The starting design is a 115-residue nanobody directed at a bacterial DUF3368 domain-containing protein.

Target sequence: MKKGATFDSSFWVHAVYLDLVDFLLSDFELFCARAVEKELGRDNPTSLRLKALLAERGIKQAAPKSEKIRLYGDGERSAINLALERKLLLLIDDWRPYEAAQAAGVEVVNSLAYLVGLYQQKRVTPERALSALVRITRRGTLRPEWIQSAVRIVSAIRRKGEN

Starting nanobody: EVQLVESGGGLVQAGESLRLSCAASGSTFGIVDVGWYRQPPGKQREGVAAIFLGYKLFYAESVKGRFAISKANAKNTVYLQMNSLRPEDTAVYYCKVLGNLTFYWGQGTQVTVSS

Structure prediction before any mutation:
């Protein structure tokens, strides 16, 4: 039984950019809130990737029944409420909604923590992890301090694993 | 493969301080996120304080300015300093970490604040 997870639109975009999608499908039963799909728009690579997975039932569409968390964006609000009511892991990169989800007791993971975790499990090579971090740096949508922390952790683990 | 043991809970009067400790053992090198949660009587578990990716701090609004999270890497220990305690801080406090894509939880330590 795979653990259930849901995500917001910015996490999805970063997961596609970091090549995390196949790992996510392997690790989780993924649910996508309708509002998140809507926010990704149409006819772009990240929205098309999601639509294909929804059509193949690799990701399940869902919607929250209530709104205990009231946040700015419809997609973020829907993802958090879905995670809260169904006790799903929340995969999310936007910090303000991340704080609200954390305060409500939802388990949260951002894309960089997930990438580092894959490296820790030896499911990606050091070269692959660092290359992905360079790519996401060029995109400019994640804070440099978070990326620097991820690089530091990957570098420290690499030295330990080189016994 | 990570074991977490909380300590430092107890009964105190309003206005007093406590320091909670969470000692981590096992495969601790890969811990990326650490945090404290609490479950008040009859309520859902809620997040109190956390450090994400060794950098980004989170505090629940109700504890800002009174609680401080820290870690001692050499001791694999996470702390929660709780100052100016109030009766509404009464809860079971849990340590949580993320490592190797797995969340690990401690057994919890009771904090009771009398008025």
């Amino acid at each position: 039984m795979k653990k259930g997870a849901t995500f917001d639109s910015s996490f999805w975009v970063h997961a596609v950019y970091l090549d995390l999608v196949d790992f996510l499908l392997s690790d989780f039963e993924l649910f996508c809130a309708r509002a998140v799909e809507k926010e990704l728009g149409r006819d772009n690579p990240t929205s098309l990737r999601l639509k294909a997975l929804l059509a193949e039932r690799g990701i399940k569409q869902a919607a929250p029944k209530s709104e205990k968390i009231r946040l700015y964006g419809d997609g973020e609000r829907s993802a958090i409420n879905l995670a809260l009511e169904r006790k799903l892991l929340l995969l999310i990169d936007d910090w303000r909604p991340y704080e609200a989800a954390q305060a409500a007791g939802v388990e949260v993971v951002n894309s960089l923590a997930y990438l580092v975790g894959l490296y820790q499990q030896k499911r990606v090579t050091p070269e692959r992890a660092l290359s992905a971090l360079v790519r996401i740096t060029r995109r400019g949508t994640l804070r440099p301090e978070w990326i620097q922390s991820a690089v530091r952790i990957v570098s420290a683990i690499r030295r330990k694993g080189e016994n | 493969e990570v074991q977490l043991v909380e300590s430092g809970g107890g009964l105190v009067q309003a206005g007093e301080s406590l320091r909670l400790s969470c000692a981590a053992s096992g495969s601790t090198f890969g811990i990326v996120d650490v945090g404290w949660y609490r479950q008040p009587p009859g309520k859902q578990r809620e997040g109190v304080a956390a450090i994400f990716l060794g950098y980004k701090l989170f505090y629940a609004e109700s504890v800002k300015g009174r609680f401080a999270i820290s870690k001692a890497n050499a001791k694999n220990t996470v702390y929660l300093q709780m100052n100016s305690l109030r009766p509404e801080d009464t809860a079971v406090y849990y340590c949580k970490v993320l490592g190797n894509l797995t969340f690990y939880w401690g057994q919890g330590t009771q904090v009771t604040v009398s008025s």

Residues are numbered sequentially along each chain, not by an antibody scheme. All structures and binding outcomes here are computed from models, not measured.

The nanobody lies across a mostly helical surface. Its CDR1 meets target Val116, Gln120 and residues between Ile153 and Lys160. CDR2 covers the region around target Trp95, Tyr98, Gln102 and Trp146, while CDR3 reaches Leu89, Val109 and the helix bearing Tyr114 and Gln121. Framework Tyr37 hydrogen-bonds to target Gln102.

Each mutant is compared with the parent sequence, meaning the best design so far. Substituted residues always belong to the nanobody, and the residues they touch belong to the target.

## Mutant 1

Q: In CDR2, Phe52 contacts target Trp95, Tyr98, Gln102 and Val108, and Phe58 contacts Trp95, Glu99, Gln102 and Ala103. Do leucine in place of Phe52 and tryptophan in place of Phe58 leave the target more firmly bound?

A: No, much less firmly, the prediction says. No reliable pose emerges. Reshaping two neighbours of Trp95 at once may upset the fit.

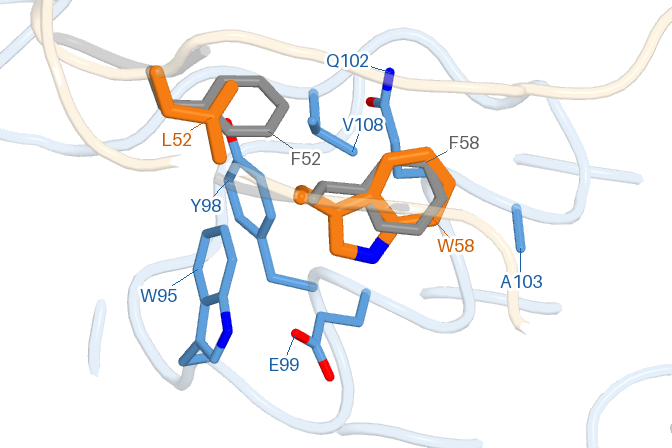
Leu52 and Trp58 are overlaid on the parent pose near target Trp95 and Gln102, with old side chains gray, new ones orange and target residues blue. The close-ups each come from a single predicted structure, whose polar contacts are dashed; the discussion ignores those that don't recur across predictions.

## Mutant 2

Q: In CDR2, Gly54 grazes target Ser149, while Lys56 rests on Trp95 near the similarly charged Arg143. Is binding lost with tyrosine in place of Gly54 and valine in place of Lys56?

A: No, predicted binding is roughly preserved, so the parent stays. The nanobody docks differently: Tyr54 meets Leu89 and Glu107 to Val109, hydrogen-bonding to the Val108 backbone, and Val56 brushes Gln121. This says little about either substitution in the original pose.

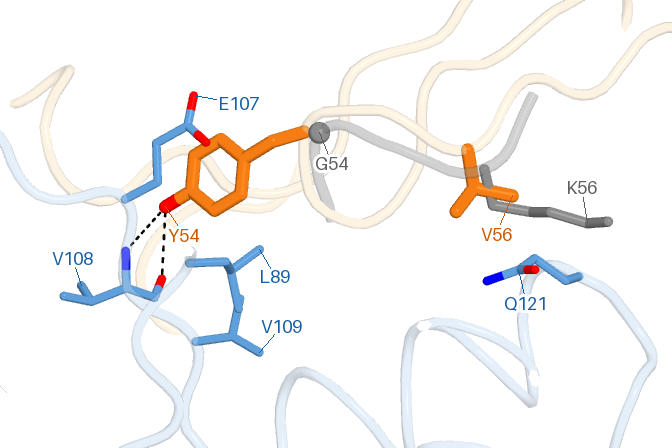
Tyr54 and Val56 appear with target Leu89, Val108 and Gln121, the old binder overlaid on the new pose.

## Mutant 3

Q: Phe58 lies against the target's Trp95 helix, and CDR3's Phe103 against Leu89, Glu107 and Val109. How is binding affected by asparagine in place of Phe58 and leucine in place of Phe103?

A: Hardly at all in the prediction, and the parent is kept. The pose changes, leaving Asn58 without a consistent partner and Leu103 just reaching Gln120 and Ile153. The two rings may help fix the original orientation.

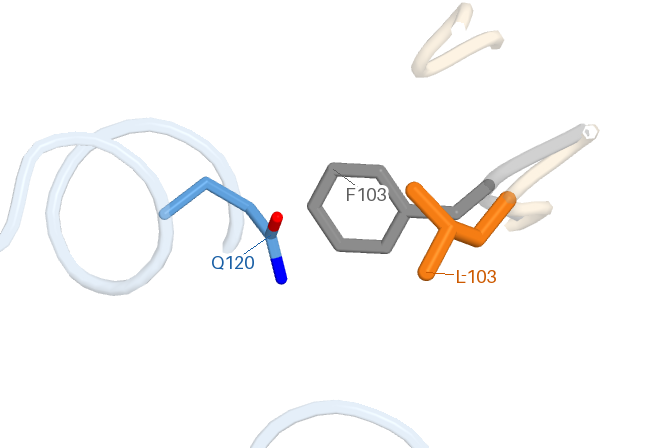
Leu103 appears with target Gln120, the old binder overlaid on the new pose.

## Mutant 4

Q: Lys56 rests on target Trp95, which Leu57 only skims. Does binding get worse or better with valine in place of Lys56 and tyrosine in place of Leu57?

A: Much worse, most likely, and the model finds no convincing pose. Val56 was tolerated in mutant 2, but with another partner and pose, so Tyr57 cannot be singled out.

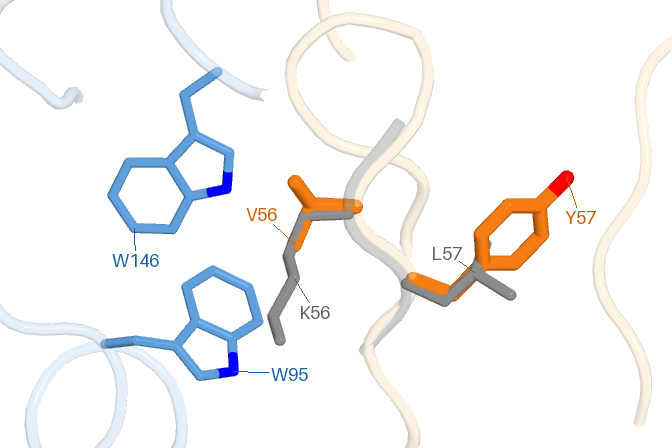
Val56 and Tyr57 are overlaid on the parent pose beside target Trp95 and Trp146.

## Mutant 5

Q: CDR2's Leu53 contacts target Leu112 and Ala113, and its backbone hydrogen-bonds to Ser149. Phe58 adjoins Trp95 and Ala103. Is binding lower or higher with glutamine in place of Leu53 and arginine in place of Phe58?

A: Predicted binding is lower, and the pose is uncertain. Both substitutions put polar groups where hydrophobic side chains sat, a plausible cost.

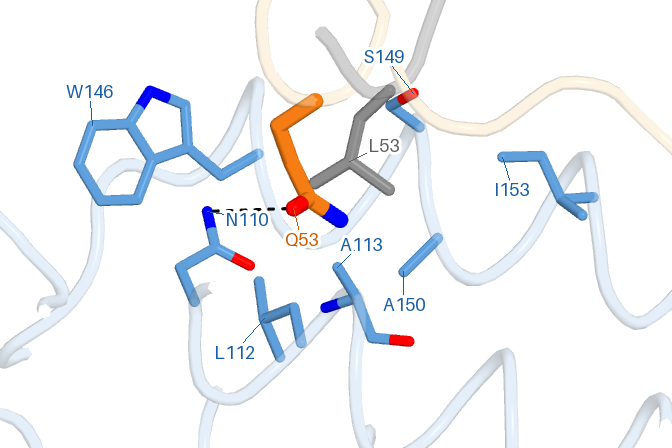
Gln53 is shown among target Leu112, Ala113, Trp146 and Ser149.

## Mutant 6

Q: CDR1's Phe29 touches target Ala156, Ile157 and Lys160, and Phe103 sits against Leu89, Glu107 and Val109. What do serine in place of Phe29 and tyrosine in place of Phe103 do to complex formation?

A: It is predicted to be disfavoured, with no dependable pose. Serine offers little packing surface, and tyrosine's hydroxyl may fit poorly; either could matter.

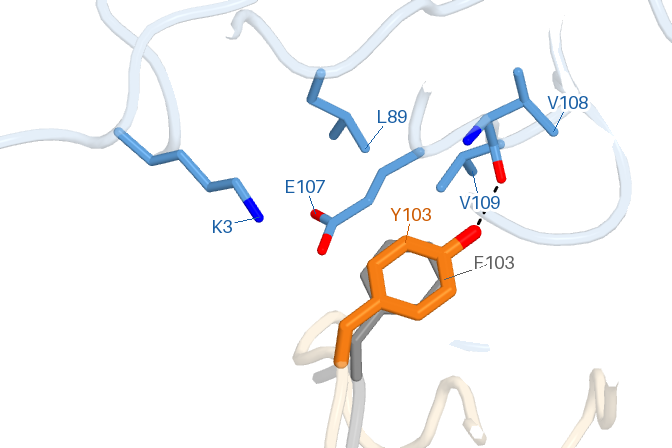
Tyr103 is shown with target Leu89, Glu107 and Val109.

## Mutant 7

Q: The backbone of CDR1's Gly30 hydrogen-bonds to target Gln120, and Phe52 spans Trp95, Tyr98, Gln102 and Val108. Is the target held more firmly with valine in place of Gly30 and leucine in place of Phe52?

A: Yes, more firmly by prediction, and this becomes the parent. Val30 keeps the hydrogen bond and adds packing on Ala156 and Ile157, while Leu52 retains only Tyr98. Nanobody Val32 trades Ile153 for Ala113, and Phe29 stops packing on Lys160. Valine's added hydrophobic surface may help, though the pair shares the credit.

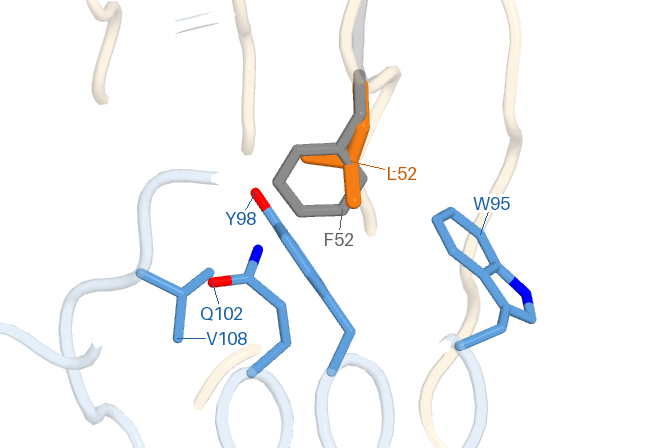
Leu52 is shown with target Trp95, Tyr98, Gln102 and Val108.

## Mutant 8

Q: Leu52 now touches target Tyr98, and Phe103 still meets Leu89, Glu107 and Val109. Is binding lost with methionine in place of Leu52 and tryptophan in place of Phe103?

A: Yes, predicted binding declines. Met52 adds Asn110 and Trp146. Trp103 keeps Glu107 and hydrogen-bonds to the Val108 backbone, but leaves Leu89 and Val109. Elsewhere, nanobody Asp33 gains a bond to Tyr98, while Tyr37 loses its bond to Gln102. The new contacts may not repay the lost hydrophobic packing.

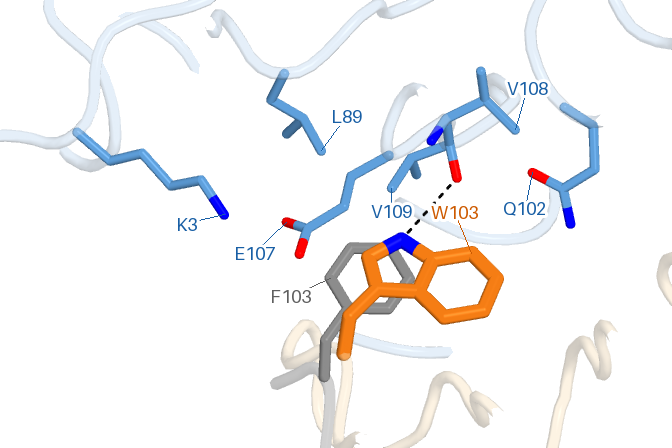
Trp103 is shown with target Leu89, Glu107, Val108 and Val109.

## Mutant 9

Q: Leu53 nestles among target Leu112, Ala113, Trp146 and Ile153, and Phe103 covers Leu89 and Val109. How is binding affected by methionine in place of Leu53 and proline in place of Phe103?

A: Very negatively, according to the model, which settles on no pose. Proline removes the aromatic ring and constrains the backbone, perhaps distorting CDR3, though methionine may contribute.

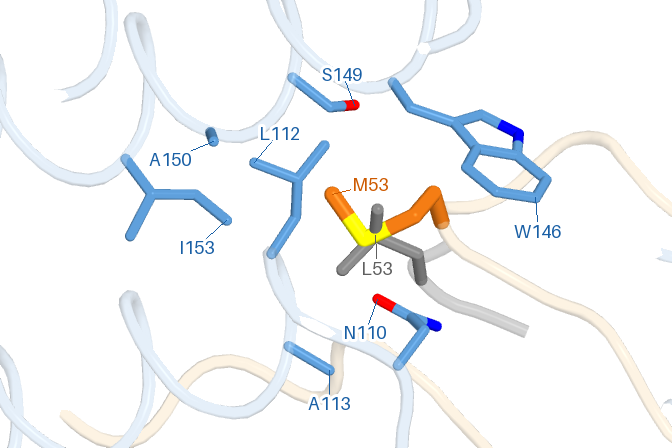
Met53 is shown among target Leu112, Ala113, Trp146 and Ile153.

## Mutant 10

Q: Gly54 grazes target Ser149, and CDR3's Leu101 lies against Tyr114, Gly117, Leu118 and Gln121. Does binding get worse or better with glutamate in place of Gly54 and lysine in place of Leu101?

A: Far worse, most likely, with no trustworthy pose. Both add charge beside uncharged contact partners, where shedding water could be costly.

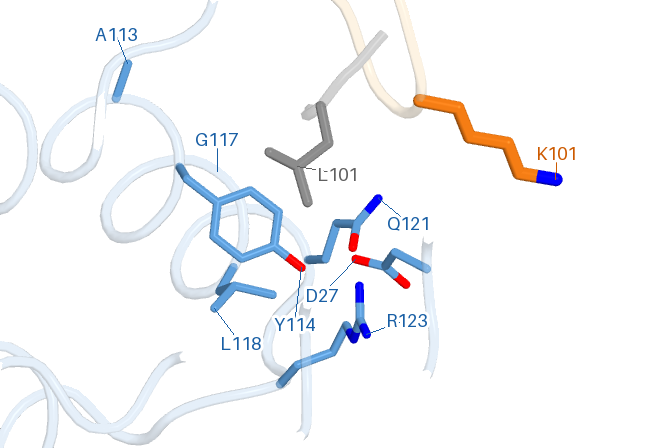
Lys101 is overlaid on the parent pose near target Tyr114, Gly117 and Gln121.

## Mutant 11

Q: CDR1's Val32 touches target Ala113, and Leu52 touches Tyr98. Is binding lower or higher with proline in place of Val32 and phenylalanine in place of Leu52?

A: Much lower, as modelled. Phe52 reaches Tyr98, Asn110 and Trp146, but Pro32 only skims Val116, Gln120 and Ile153. Nanobody Val30 loses Ile157 and Leu53 loses Ala113. Since the starting design accommodated Phe52, a proline-induced shift in CDR1 is a reasonable but unproven explanation.

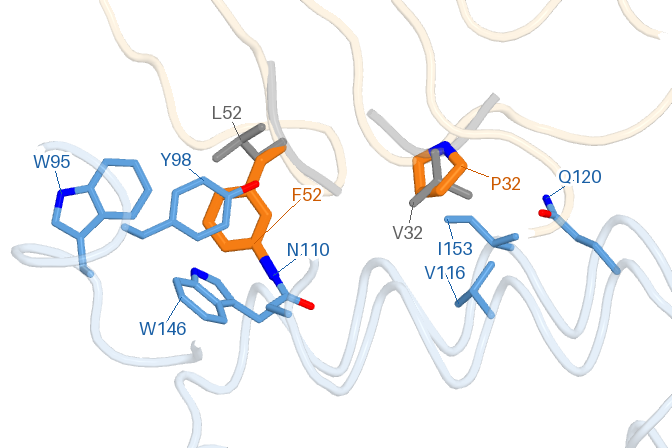
Phe52 and Pro32 are shown with target Tyr98, Val116, Trp146 and Ile153.

## Mutant 12

Q: CDR2's Tyr55 contacts target Glu145 and Trp146, while Phe58 now contacts Glu99, Gln102 and Ala103. What do threonine in place of Tyr55 and tryptophan in place of Phe58 do to complex formation?

A: It is predicted to be favoured, and both substitutions enter the parent. Thr55 sits against Ser149, Trp58 adds Trp95 to the existing contacts, and Leu52 gains Trp146, although Lys56 again nears Arg143. The larger ring may fill space beside Trp95. Leu52 and Trp58 fared badly together in mutant 1, so their value seems to depend on Val30, Thr55 or both.

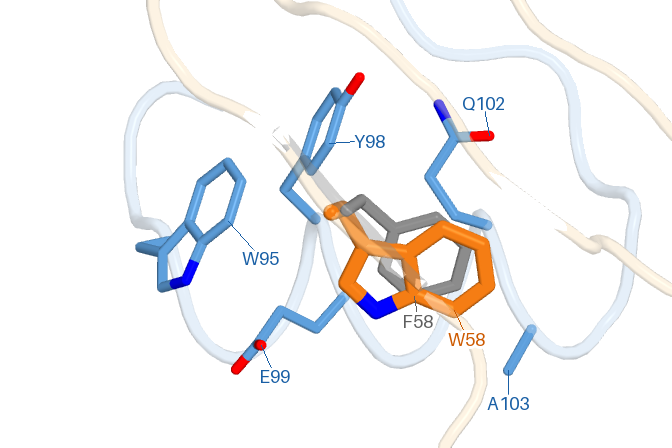
Trp58 is shown with target Trp95, Glu99, Gln102 and Ala103.

## Mutant 13

Q: Trp58 spans target Trp95 to Ala103, and Phe103 rests on Leu89, Glu107 and Val109. Is the target held more firmly with phenylalanine in place of Trp58 and glutamate in place of Phe103?

A: No, far less firmly in the prediction, and no credible pose appears. Phe58 served earlier parents, so suspicion falls more on glutamate, which would face hydrophobic residues and the negative Glu107.

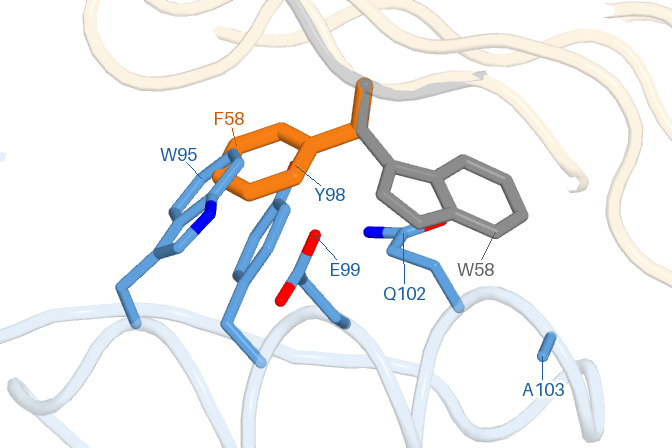
Phe58 is overlaid on the parent pose beside target Trp95, Glu99 and Gln102.

## Mutant 14

Q: Leu101 contacts target Tyr114, Gly117, Leu118 and Gln121. Is binding lost with asparagine in place of Leu101?

A: No, it is predicted to improve, and Asn101 joins the parent. It gives up Leu118 but keeps the other contacts and hydrogen-bonds to Gln121 and the Tyr114 backbone. Nanobody Val30 also picks up Ala156. This lone substitution earns the credit, probably because a neutral amide both fits the space and satisfies nearby polar groups.

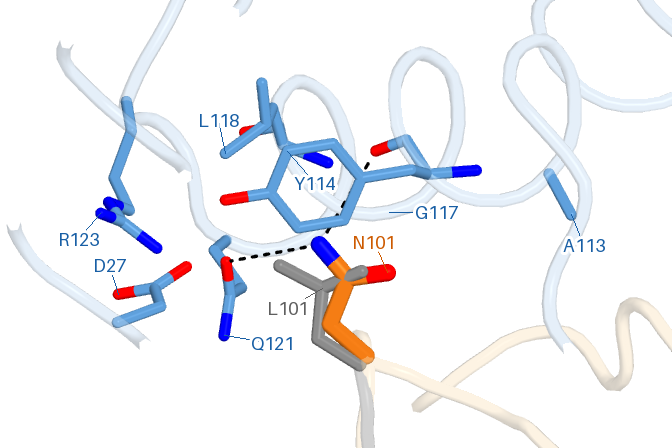
Asn101 is shown with target Tyr114, Gly117, Leu118 and Gln121.

## Mutant 15

Q: Lys56 lies on target Trp95 and Trp146 near Arg143, and Asn101 bonds to Tyr114 and Gln121. How is binding affected by asparagine in place of Lys56 and aspartate in place of Asn101?

A: Very negatively, the model suggests, and the pose is unresolved. Aspartate adds charge and cannot donate the amide's hydrogen bonds. Shortening Lys56 would ease repulsion but may sacrifice packing on the tryptophans.

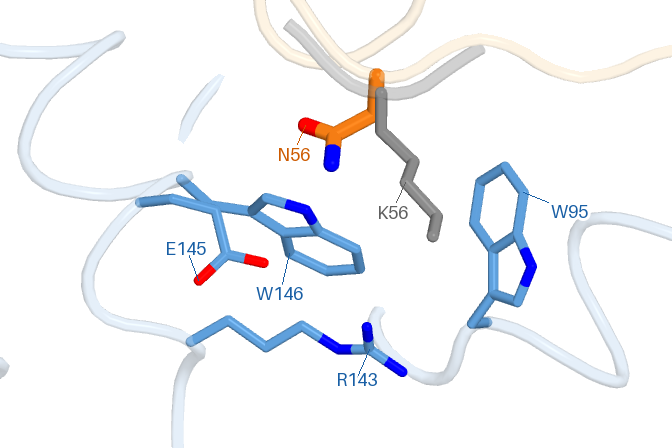
Asn56 is overlaid on the parent pose near target Trp95, Arg143 and Trp146.

## Mutant 16

Q: Phe29 now rests on target Gln120, its backbone bonded to Lys160, and Asn101 bonds to Tyr114 and Gln121. Does binding get worse or better with serine in place of Phe29 and leucine in place of Asn101?

A: Worse, most likely. Ser29 makes only glancing contact, and Leu101 packs without asparagine's hydrogen bonds. Nanobody Val32 loses Ile153, while Asn100 gains a backbone bond to Gln120. The result agrees with mutant 14, though serine's share is unknown.

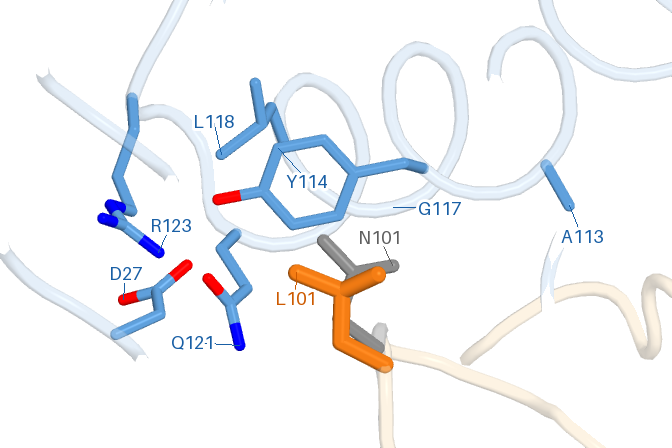
Leu101 is shown with target Tyr114, Gly117 and Gln121.

## What the predictions favour

The best design is mutant 14, carrying Val30, Leu52, Thr55, Trp58 and Asn101. It has a confidently modelled interface and is predicted to bind far better than the start.

Final nanobody: EVQLVESGGGLVQAGESLRLSCAASGSTFVIVDVGWYRQPPGKQREGVAAILLGTKLWYAESVKGRFAISKANAKNTVYLQMNSLRPEDTAVYYCKVLGNNTFYWGQGTQVTVSS

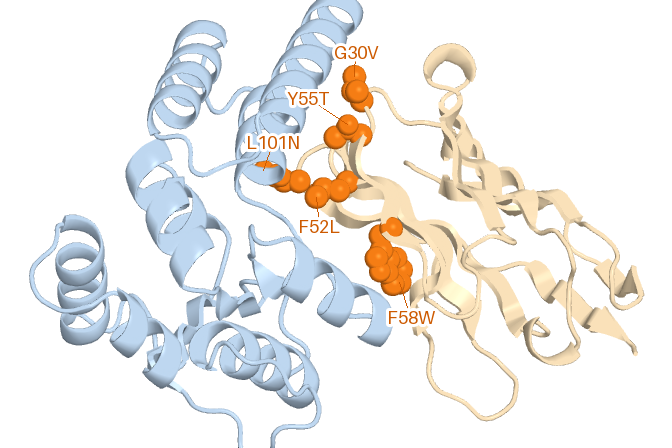
The final complex shows the target in pale blue and the nanobody in pale orange, with substituted side chains as orange spheres.

The predictions favour hydrophobic packing from all three loops. In CDR1, Phe29 covers target Gln120, while compact Val30 and Val32 meet Ala113, Ile153, Ala156 and Ile157. In CDR2, leucines at 52 and 53, a small Thr55, the long Lys56 and a broad Trp58 fit around target Trp95 and Trp146. In CDR3, Phe103 covers target Leu89 and Val109, and no replacement appears in an improved mutant.

The clearest polar preference is a neutral amide at nanobody position 101, bonding to target Gln121 and the Tyr114 backbone. The predictions discourage new charges at nanobody positions 54, 58, 101 and 103, proline at 32 or 103, and serine at 29, although each of these warnings comes from paired substitutions.